Client: The target is a phage protein. Its sequence is: MSNIDKQALTKVYVTKYALTEGPFSIDAEILYEGLMAVYSVNGYLNHVHGKDFWLTEQEALADCERRRQAKIKSLEKQKSKLEKMTFAIKEVLS

Where does this starting antibody Fv sit on it? Its chains are: VH: QVQLVQSGAEVKKPGASVKVSCKAFGYTFDFYVTHWVRQAPGQGLEWVGWIYPNFDRTRYAQKFQGRVTMTRDTSISTAYMELSRLRSDDTAVYYCARLDSSPGVFLESWGQGTMVTVSS VL: DIQMTQSPSSVSASVGDRVTIACQASQYIRFFLNWYQQRPGKAPQLLIYAINRLASGVPSRFSGSGSGTDFTLTINSLQPEDFATYYCQQLYKDSSTFGGGTKLEIK

Modelled complex:
């Protein structure tokens, strides 16, 4: 991407993959009244929605923390479900 | 898989309103922009507008501003387009289409279309 | 609204021919230019996105080119199934506009 192309872009901080590959910053096109960001990685176009990218690093890091806490809470629920699980063998007729 | 199913054909008189529905299957409706596009018989495609369901945000083509309202019901994954003060040149097939999320920005999944006929 | 001017409005060609279709935007749209194919009685189908990227399943005889405001769809070695109507579309920023369409007819 040339320097001229980058002059029309906005730096965004993507948190969609915060809990896997980590957050990153990238220059993007802003569409749909600020609700979508479109960017290129290795020739592929990608896009993210308004809760998956941010205009400041501070907002993005706050979202990463929100995602971490939500994931931990979900895993605690899964653990509780497994601990309470009971088993009864049912017959499958053939 | 991704599918958009629209409501059936409508016949209306001039001055009436029509509301077309578009039910989404196979994806999280809230996270994808839905576009509305119409096509008069024998004519080209004409963009009407979009709705972003998660944000309840809309944008309309200038030609339709003041006559079109796009809404959604996220509990049933359905988008709606209502066009008021109908006139004969609103006779068209109305399509909904989902904006694709990858690998680019385009309308890949289209509904089957809803014929709206406005006749006196 | 961004205007999209598409030409020609129709073209008559034979199987095996090469056809080009032009599309011009009234202002700079970067790479947010798509091409759609529409068969009679059917919804449009994506053909090319981002100027020159083929949609899944689209044969390599289709290609796109251009930049900024001037774009071209090329079909090499026309096949019987290619006789349809073609539309360009801009999807830049907050709106969208389709070109007027090009009907490709068998000669």
């Amino acid at each position: 991407m040339s320097n001229i192309d980058k002059q029309a872009l906005t730096k965004v901080y993507v948190t969609k993959y915060a809990l896997t590959e980590g957050p990153f910053s990238i220059d993007a096109e802003i569409l749909y009244e600020g609700l979508m960001a479109v960017y290129s990685v290795n020739g592929y176009l990608n896009h993210v929605h308004g809760k998956d990218f941010w205009l400041t690093e501070q907002e993005a890091l706050a979202d990463c923390e929100r995602r971490r806490q939500a994931k931990i809470k979900s895993l605690e629920k899964q653990k509780s479900k497994l601990e309470k699980m009971t088993f009864a063998i049912k017959e499958v007729l053939s | 898989q991704v599918q958009l199913v629209q409501s059936g054909a409508e016949v209306k008189k001039p001055g009436a309103s029509v509301k077309v529905s578009c039910k989404a299957f196979g994806y999280t409706f809230d996270f994808y922009v839905t576009h509305w596009v119409r096509q008069a018989p024998g004519q080209g495609l004409e963009w009407v507008g979009w709705i972003y369901p998660n944000f309840d945000r809309t944008r309309y083509a200038q030609k339709f501003q003041g006559r079109v309202t796009m809404t959604r019901d996220t509990s049933i994954s359905t988008a709606y387009m209502e066009l008021s003060r109908l006139r004969s040149d609103d006779t068209a097939v109305y399509y909904c289409a989902r904006l694709d999320s990858s690998p680019g920005v385009f309308l890949e999944s289209w509904g089957q279309g809803t014929m709206v006929t406005v006749s006196s | 609204d961004i205007q999209m001017t598409q030409s020609p409005s129709s073209v008559s060609a034979s199987v095996g021919d090469r056809v080009t279709i032009a599309c011009q935007a009234s202002q700079y749209i970067r790479f947010f230019l798509n091409w759609y194919q529409q068969r009679p009685g059917k919804a449009p189908q994506l053909l090319i996105y981002a100027i020159n990227r083929l949609a899944s399943g689209v044969p390599s005889r289709f290609s796109g080119s251009g930049s900024g405001t001037d774009f071209t769809l090329t079909i090499n070695s026309l096949q019987p199934e290619d006789f349809a109507t073609y539309y360009c579309q801009q999807l830049y920023k907050d709106s969208s506009t389709f070109g007027g369409g090009t009907k490709l007819e068998i000669k």

Consultant: It covers strands and loops from target E29 to H49, plus a helix around target D5. Numbering is sequential along each chain, not by an antibody scheme. Every structure and outcome here is predicted, and none is measured.

Client: What does heavy-chain F106M do?

Consultant: It ranks about the same, so the starting design remains the incumbent. Neither side chain at this CDR-H3 position keeps contact with the target, though some hydrogen bonds shift elsewhere.

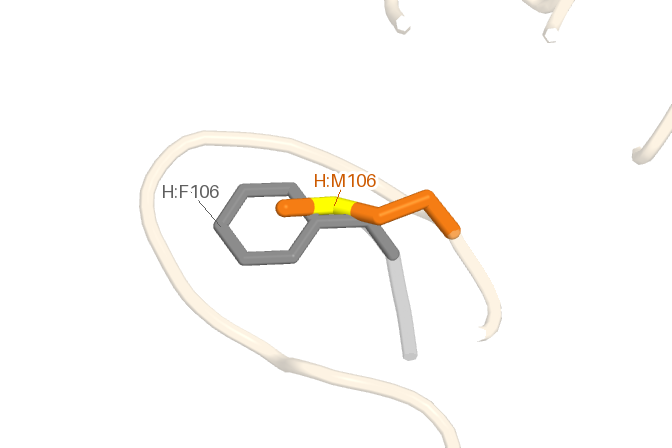
Heavy-chain F106M is shown with the old side chain gray and the new one orange, with no target residue, otherwise blue, near enough to draw. The close-ups each come from a single predicted structure, whose polar contacts are dashed; some don't hold up in repeat predictions, and the text doesn't count them.

Client: What about heavy-chain W50L with light-chain Y28W and K93E?

Consultant: That mutant ranks far worse. In the incumbent, heavy-chain W50 lies against target Y32 and E33, light-chain Y28 grazes target D5, and light-chain K93 shares a backbone hydrogen bond with target Y32. Losing the broad tryptophan ring may hurt, but the mutant cannot be placed reliably and no substitution is isolated.

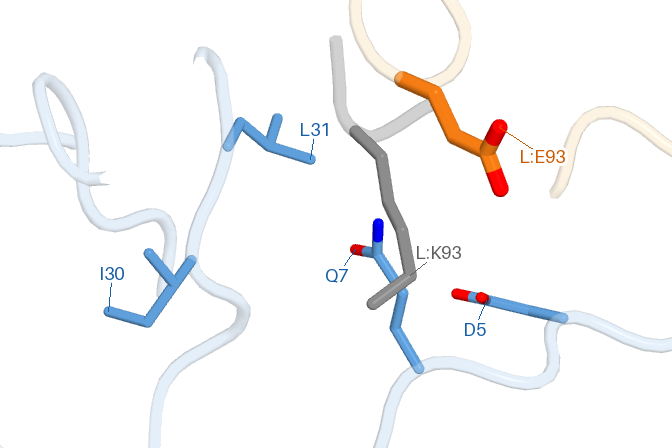
Light-chain K93E is shown with target D5, Q7, I30 and L31.

Client: And heavy-chain W50Y with light-chain F32N and L91W?

Consultant: It ranks worse. Besides shrinking heavy-chain W50, it removes the light-chain F32 ring from target E29, L31 and V38, and adds bulk where light-chain L91 skims target L31 and Y32. Disrupted packing is plausible, though the new contacts are uncertain.

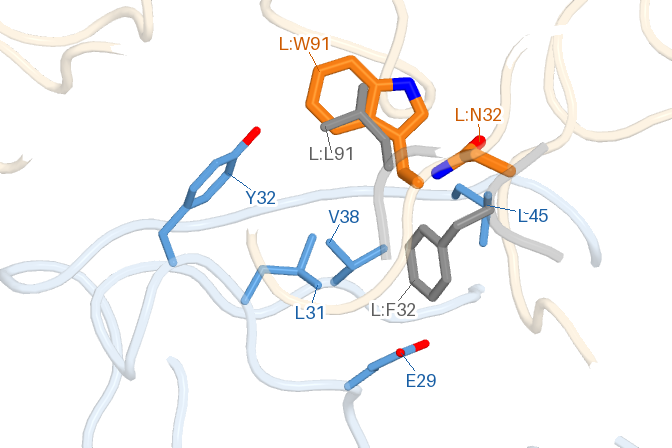
Light-chain F32N and L91W appear with target E29, L31, Y32, V38 and L45.

Client: How do heavy-chain S102P and P103G fare with light-chain Y92R?

Consultant: Together they rank worse. Beforehand, heavy-chain S102 brushes target H47, heavy-chain P103 pairs its backbone with target L45, and light-chain Y92 rests on target E29. Moving a rigid proline and adding a flexible glycine could reshape CDR-H3, but there is no dependable structure to confirm it.

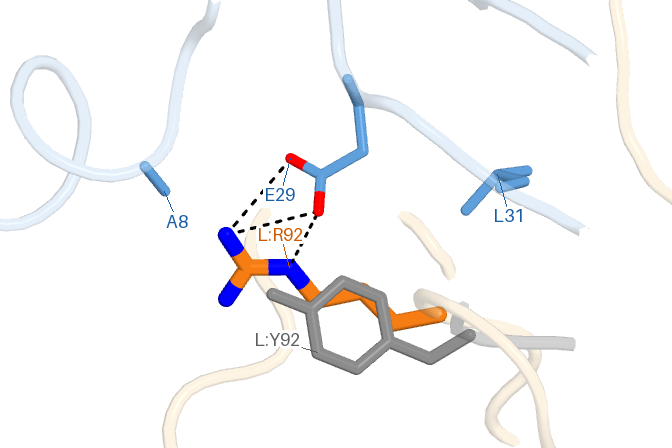
Light-chain Y92R is drawn beside target A8, E29 and L31.

Client: What happens with heavy-chain F31L plus light-chain F32Y and R53N?

Consultant: This ranks worse than the incumbent. There, the heavy-chain F31 backbone hydrogen-bonds to target H49, and light-chain R53 reaches the backbone of target G43. Asparagine may fall short of that, and light-chain F32Y brings a hydroxyl toward nonpolar target L31 and V38. With the mutant's placement unresolved, both explanations are guesses.

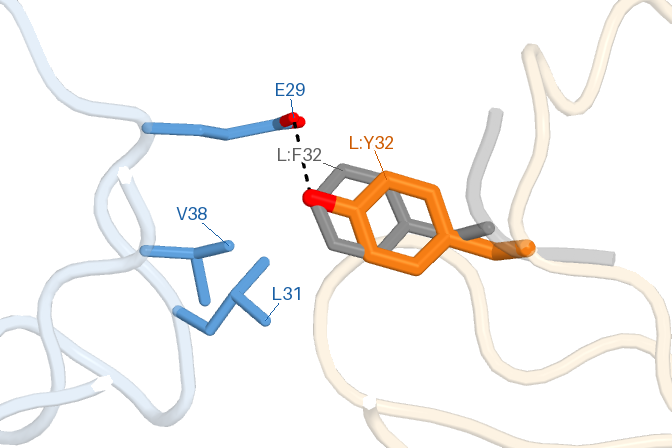
Light-chain F32Y appears with target E29, L31 and V38.

Client: And heavy-chain R57K, S102V and P103T?

Consultant: This mutant ranks far better and becomes the incumbent. In CDR-H2, K57 keeps arginine's salt bridge to target E33 and its packing on L35, and also packs against E33. In CDR-H3, the V102 backbone hydrogen-bonds to target H47, which serine only brushed, while T103 packs against target L45 in place of proline's backbone bond.

Removing proline may let the loop settle better along the target strand, but the credit cannot be divided. The gain comes despite lost hydrogen bonds from heavy-chain F31 and Y52.

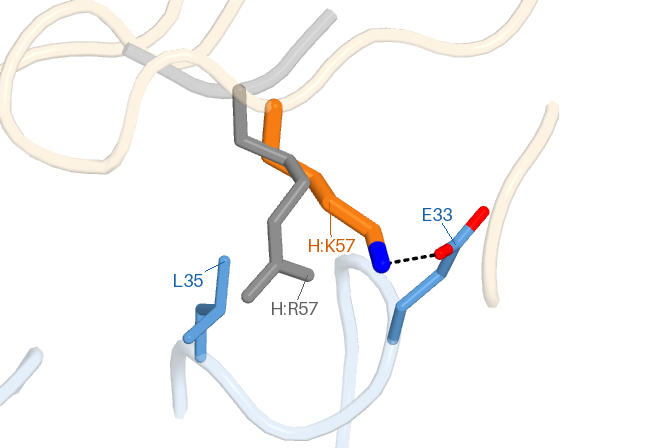
Heavy-chain R57K is shown with target E33 and L35.

Client: What does heavy-chain Y32S do on that background?

Consultant: It ranks better and is carried forward. The CDR-H1 tyrosine only grazes target H47, and serine makes no lasting contact, so the benefit looks indirect. Heavy-chain Y52 regains its hydrogen bonds to target H49 and the L35 backbone, and adds packing on target M36. Perhaps the smaller side chain gives neighbouring loops room to settle.

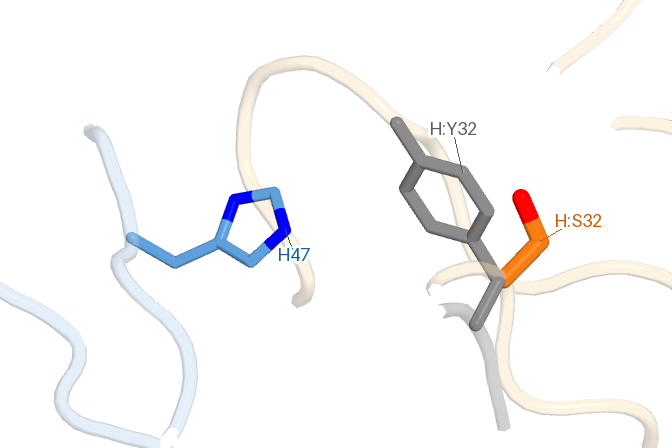
Heavy-chain Y32S is drawn near target H47.

Client: How about heavy-chain Y52F and K57R with light-chain R30Y?

Consultant: The combination ranks far worse. Without its hydroxyl, heavy-chain residue 52 loses the hydrogen bonds to target L35 and H49, and it also leaves target Y32. Light-chain Y30 still lies against target D5 and A8, but lacks arginine's salt bridges to D5 and E29. Heavy-chain R57 keeps lysine's contacts, so the lost polar interactions are the likelier cause.

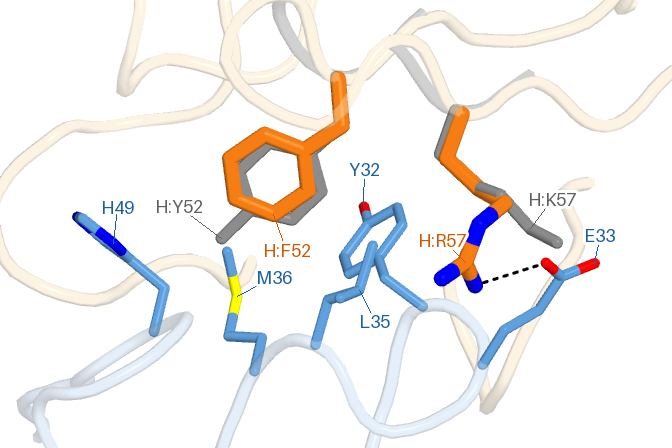
Heavy-chain Y52F and K57R appear with target Y32, E33, L35, M36 and H49.

Client: And heavy-chain F31E alone?

Consultant: Its rank is essentially unchanged, so it is not kept. Packing against target H49 gives way to a backbone hydrogen bond with the same residue, apparently an even trade.

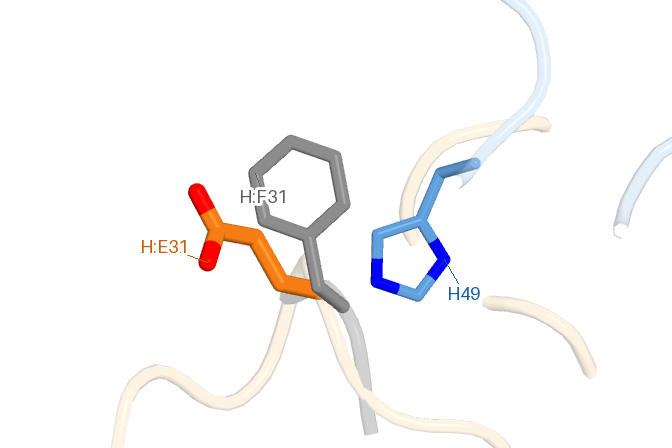
Heavy-chain F31E is shown beside target H49.

Client: What about heavy-chain N54L?

Consultant: It ranks about level, and the incumbent stays. This CDR-H2 asparagine has no stable target contact and leucine only just reaches target H49, probably burying too little surface to matter.

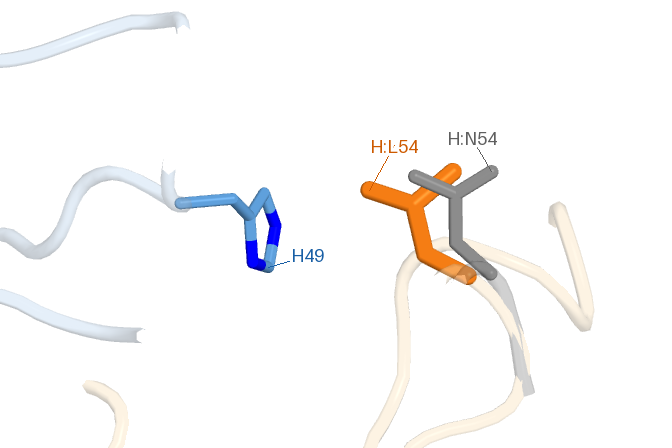
Heavy-chain N54L is drawn with target H49.

Client: What comes of heavy-chain F31H and T103Y with light-chain R30N?

Consultant: They rank about the same and are not adopted. Heavy-chain H31 and Y103 preserve packing on target H49 and L45 respectively, and Y103 adds a backbone bond to target H47, but heavy-chain V105 leaves target V38. Light-chain N30 replaces arginine's salt bridges and packing with a hydrogen bond to target E29. Light-chain Y92 and K93 now engage that glutamate too, which may compensate.

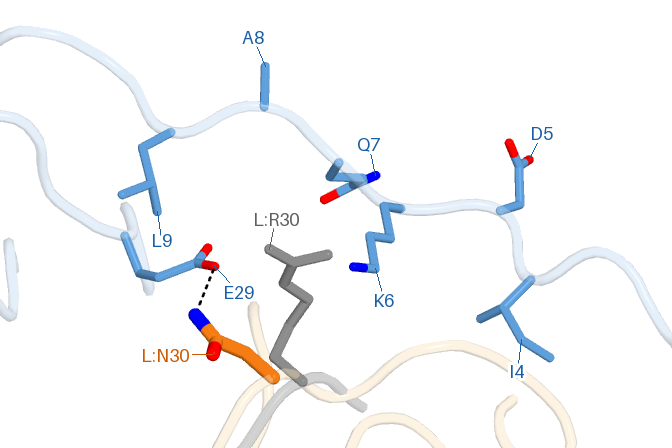
Light-chain R30N appears with target I4 through L9 and E29.

Client: And light-chain S95T?

Consultant: The ranking hardly moves, and serine stays. Neither residue holds a target contact from this CDR-L3 position. Light-chain Y28 picks up packing and a hydrogen bond with target D5, without evident benefit.

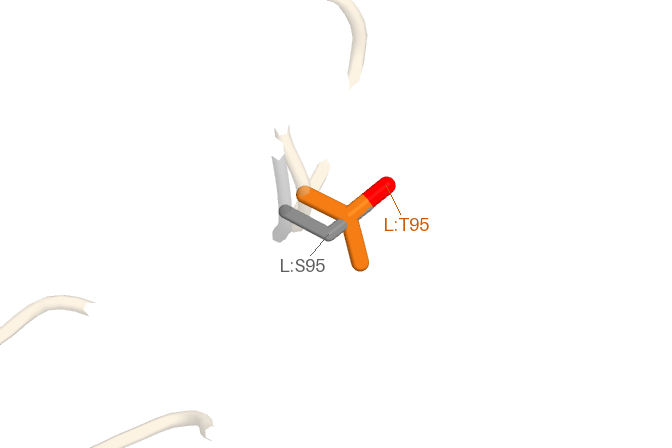
Light-chain S95T is shown with no target residue close enough to draw.

Client: What if heavy-chain F31E and F106M are combined with light-chain Y92R?

Consultant: That ranks better, and all three enter the incumbent. Light-chain Y92 only skims target E29 and L31, whereas arginine packs against E29 and forms a salt bridge with it. Heavy-chain E31 retains packing on target H49 and adds a backbone bond, while heavy-chain residue 106 stays off the target. Target D5 gains a hydrogen bond from light-chain Y28 and loses that from R30.

The new charge pair is an attractive explanation, since each heavy-chain substitution alone is neutral. However, Y92R is never isolated, and it also occurs in a mutant that ranks worse, so context may matter.

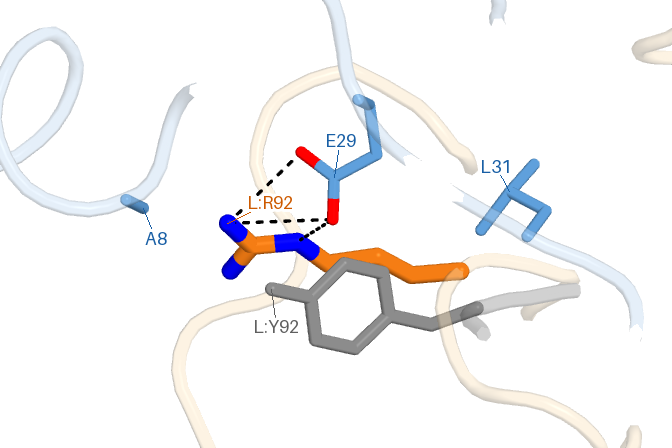
Light-chain Y92R is shown with target A8, E29 and L31.

Client: How do heavy-chain R59H and T103W do with light-chain Y28Q?

Consultant: They rank far worse. At heavy-chain 59, a salt bridge to target E33 becomes a hydrogen bond, and light-chain Q28 loses tyrosine's hold on target I4 and D5. Heavy-chain W103 still packs against target L45 and bonds to its backbone, but heavy-chain E31 and V105 let go of target H49 and V38. Any of these losses could contribute.

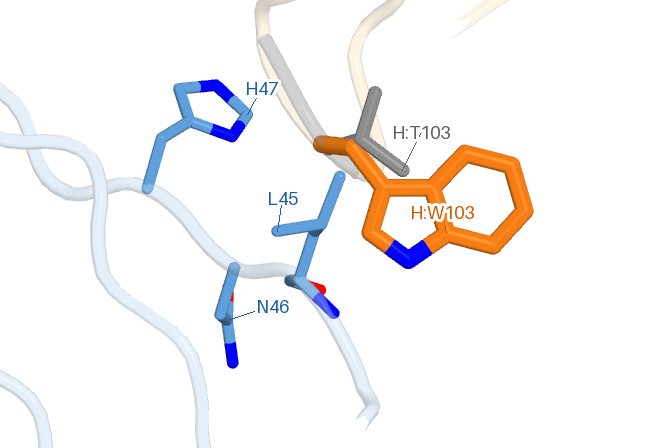
Heavy-chain T103W appears with target L45, N46 and H47.

Client: And heavy-chain T103R by itself?

Consultant: It ranks worse, so threonine stays. Both residues lie against target L45, but with arginine, heavy-chain V105 loses target V38. Larger side chains may displace the loop, as tyrosine and tryptophan accompany the same loss. Yet the tyrosine-containing mutant ranks level, so that loss alone does not settle the outcome.

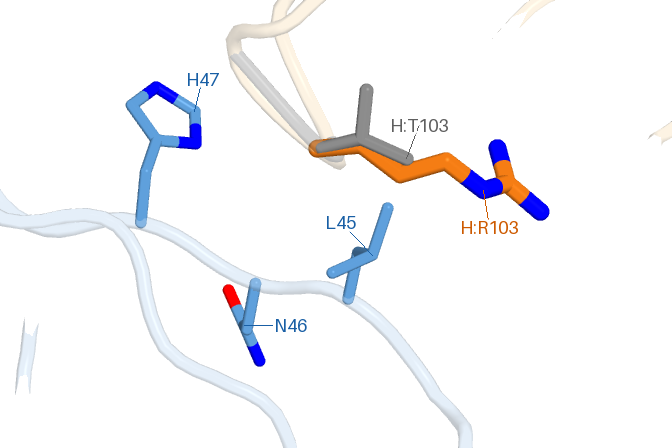
Heavy-chain T103R is drawn with target L45, N46 and H47.

Client: Which design is best overall?

Consultant: The one carrying heavy-chain F31E, Y32S, R57K, S102V, P103T and F106M with light-chain Y92R. It ranks far better than the start, and its interface is confidently predicted. Its chains are: VH: QVQLVQSGAEVKKPGASVKVSCKAFGYTFDESVTHWVRQAPGQGLEWVGWIYPNFDKTRYAQKFQGRVTMTRDTSISTAYMELSRLRSDDTAVYYCARLDSVTGVMLESWGQGTMVTVSS VL: DIQMTQSPSSVSASVGDRVTIACQASQYIRFFLNWYQQRPGKAPQLLIYAINRLASGVPSRFSGSGSGTDFTLTINSLQPEDFATYYCQQLRKDSSTFGGGTKLEIK

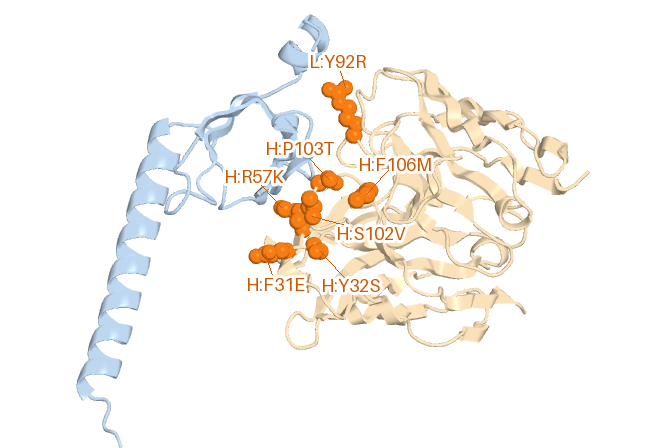
The whole final complex shows the target in pale blue and the binder in pale orange, with side chains that differ from the start as orange spheres.

Client: So what does this target want from a binder?

Consultant: The predictions favor aromatic and nonpolar packing around target Y32, L35 and M36, supplied by heavy-chain V33, W50, Y52, F55 and L99, with hydrogen bonds from heavy-chain H35 and Y52. Light-chain F32 covers target L31 and V38, and light-chain Y28 meets the helix.

They also favor positive charges facing the target's glutamates: heavy-chain R59 at E33, and light-chain R30 and R92 at E29. Heavy-chain K57 ends up only packing on target L35. Along target L45 and H47, the preferred CDR-H3 has compact V102 and T103 and makes backbone hydrogen bonds, with V105 against target V38. Serine is preferred to tyrosine at heavy-chain 32.

Avoid arginine at heavy-chain 103. Be wary of shrinking heavy-chain W50, removing the heavy-chain Y52 hydroxyl, replacing light-chain F32 or giving up salt bridges without compensation, though those warnings rest on combined substitutions.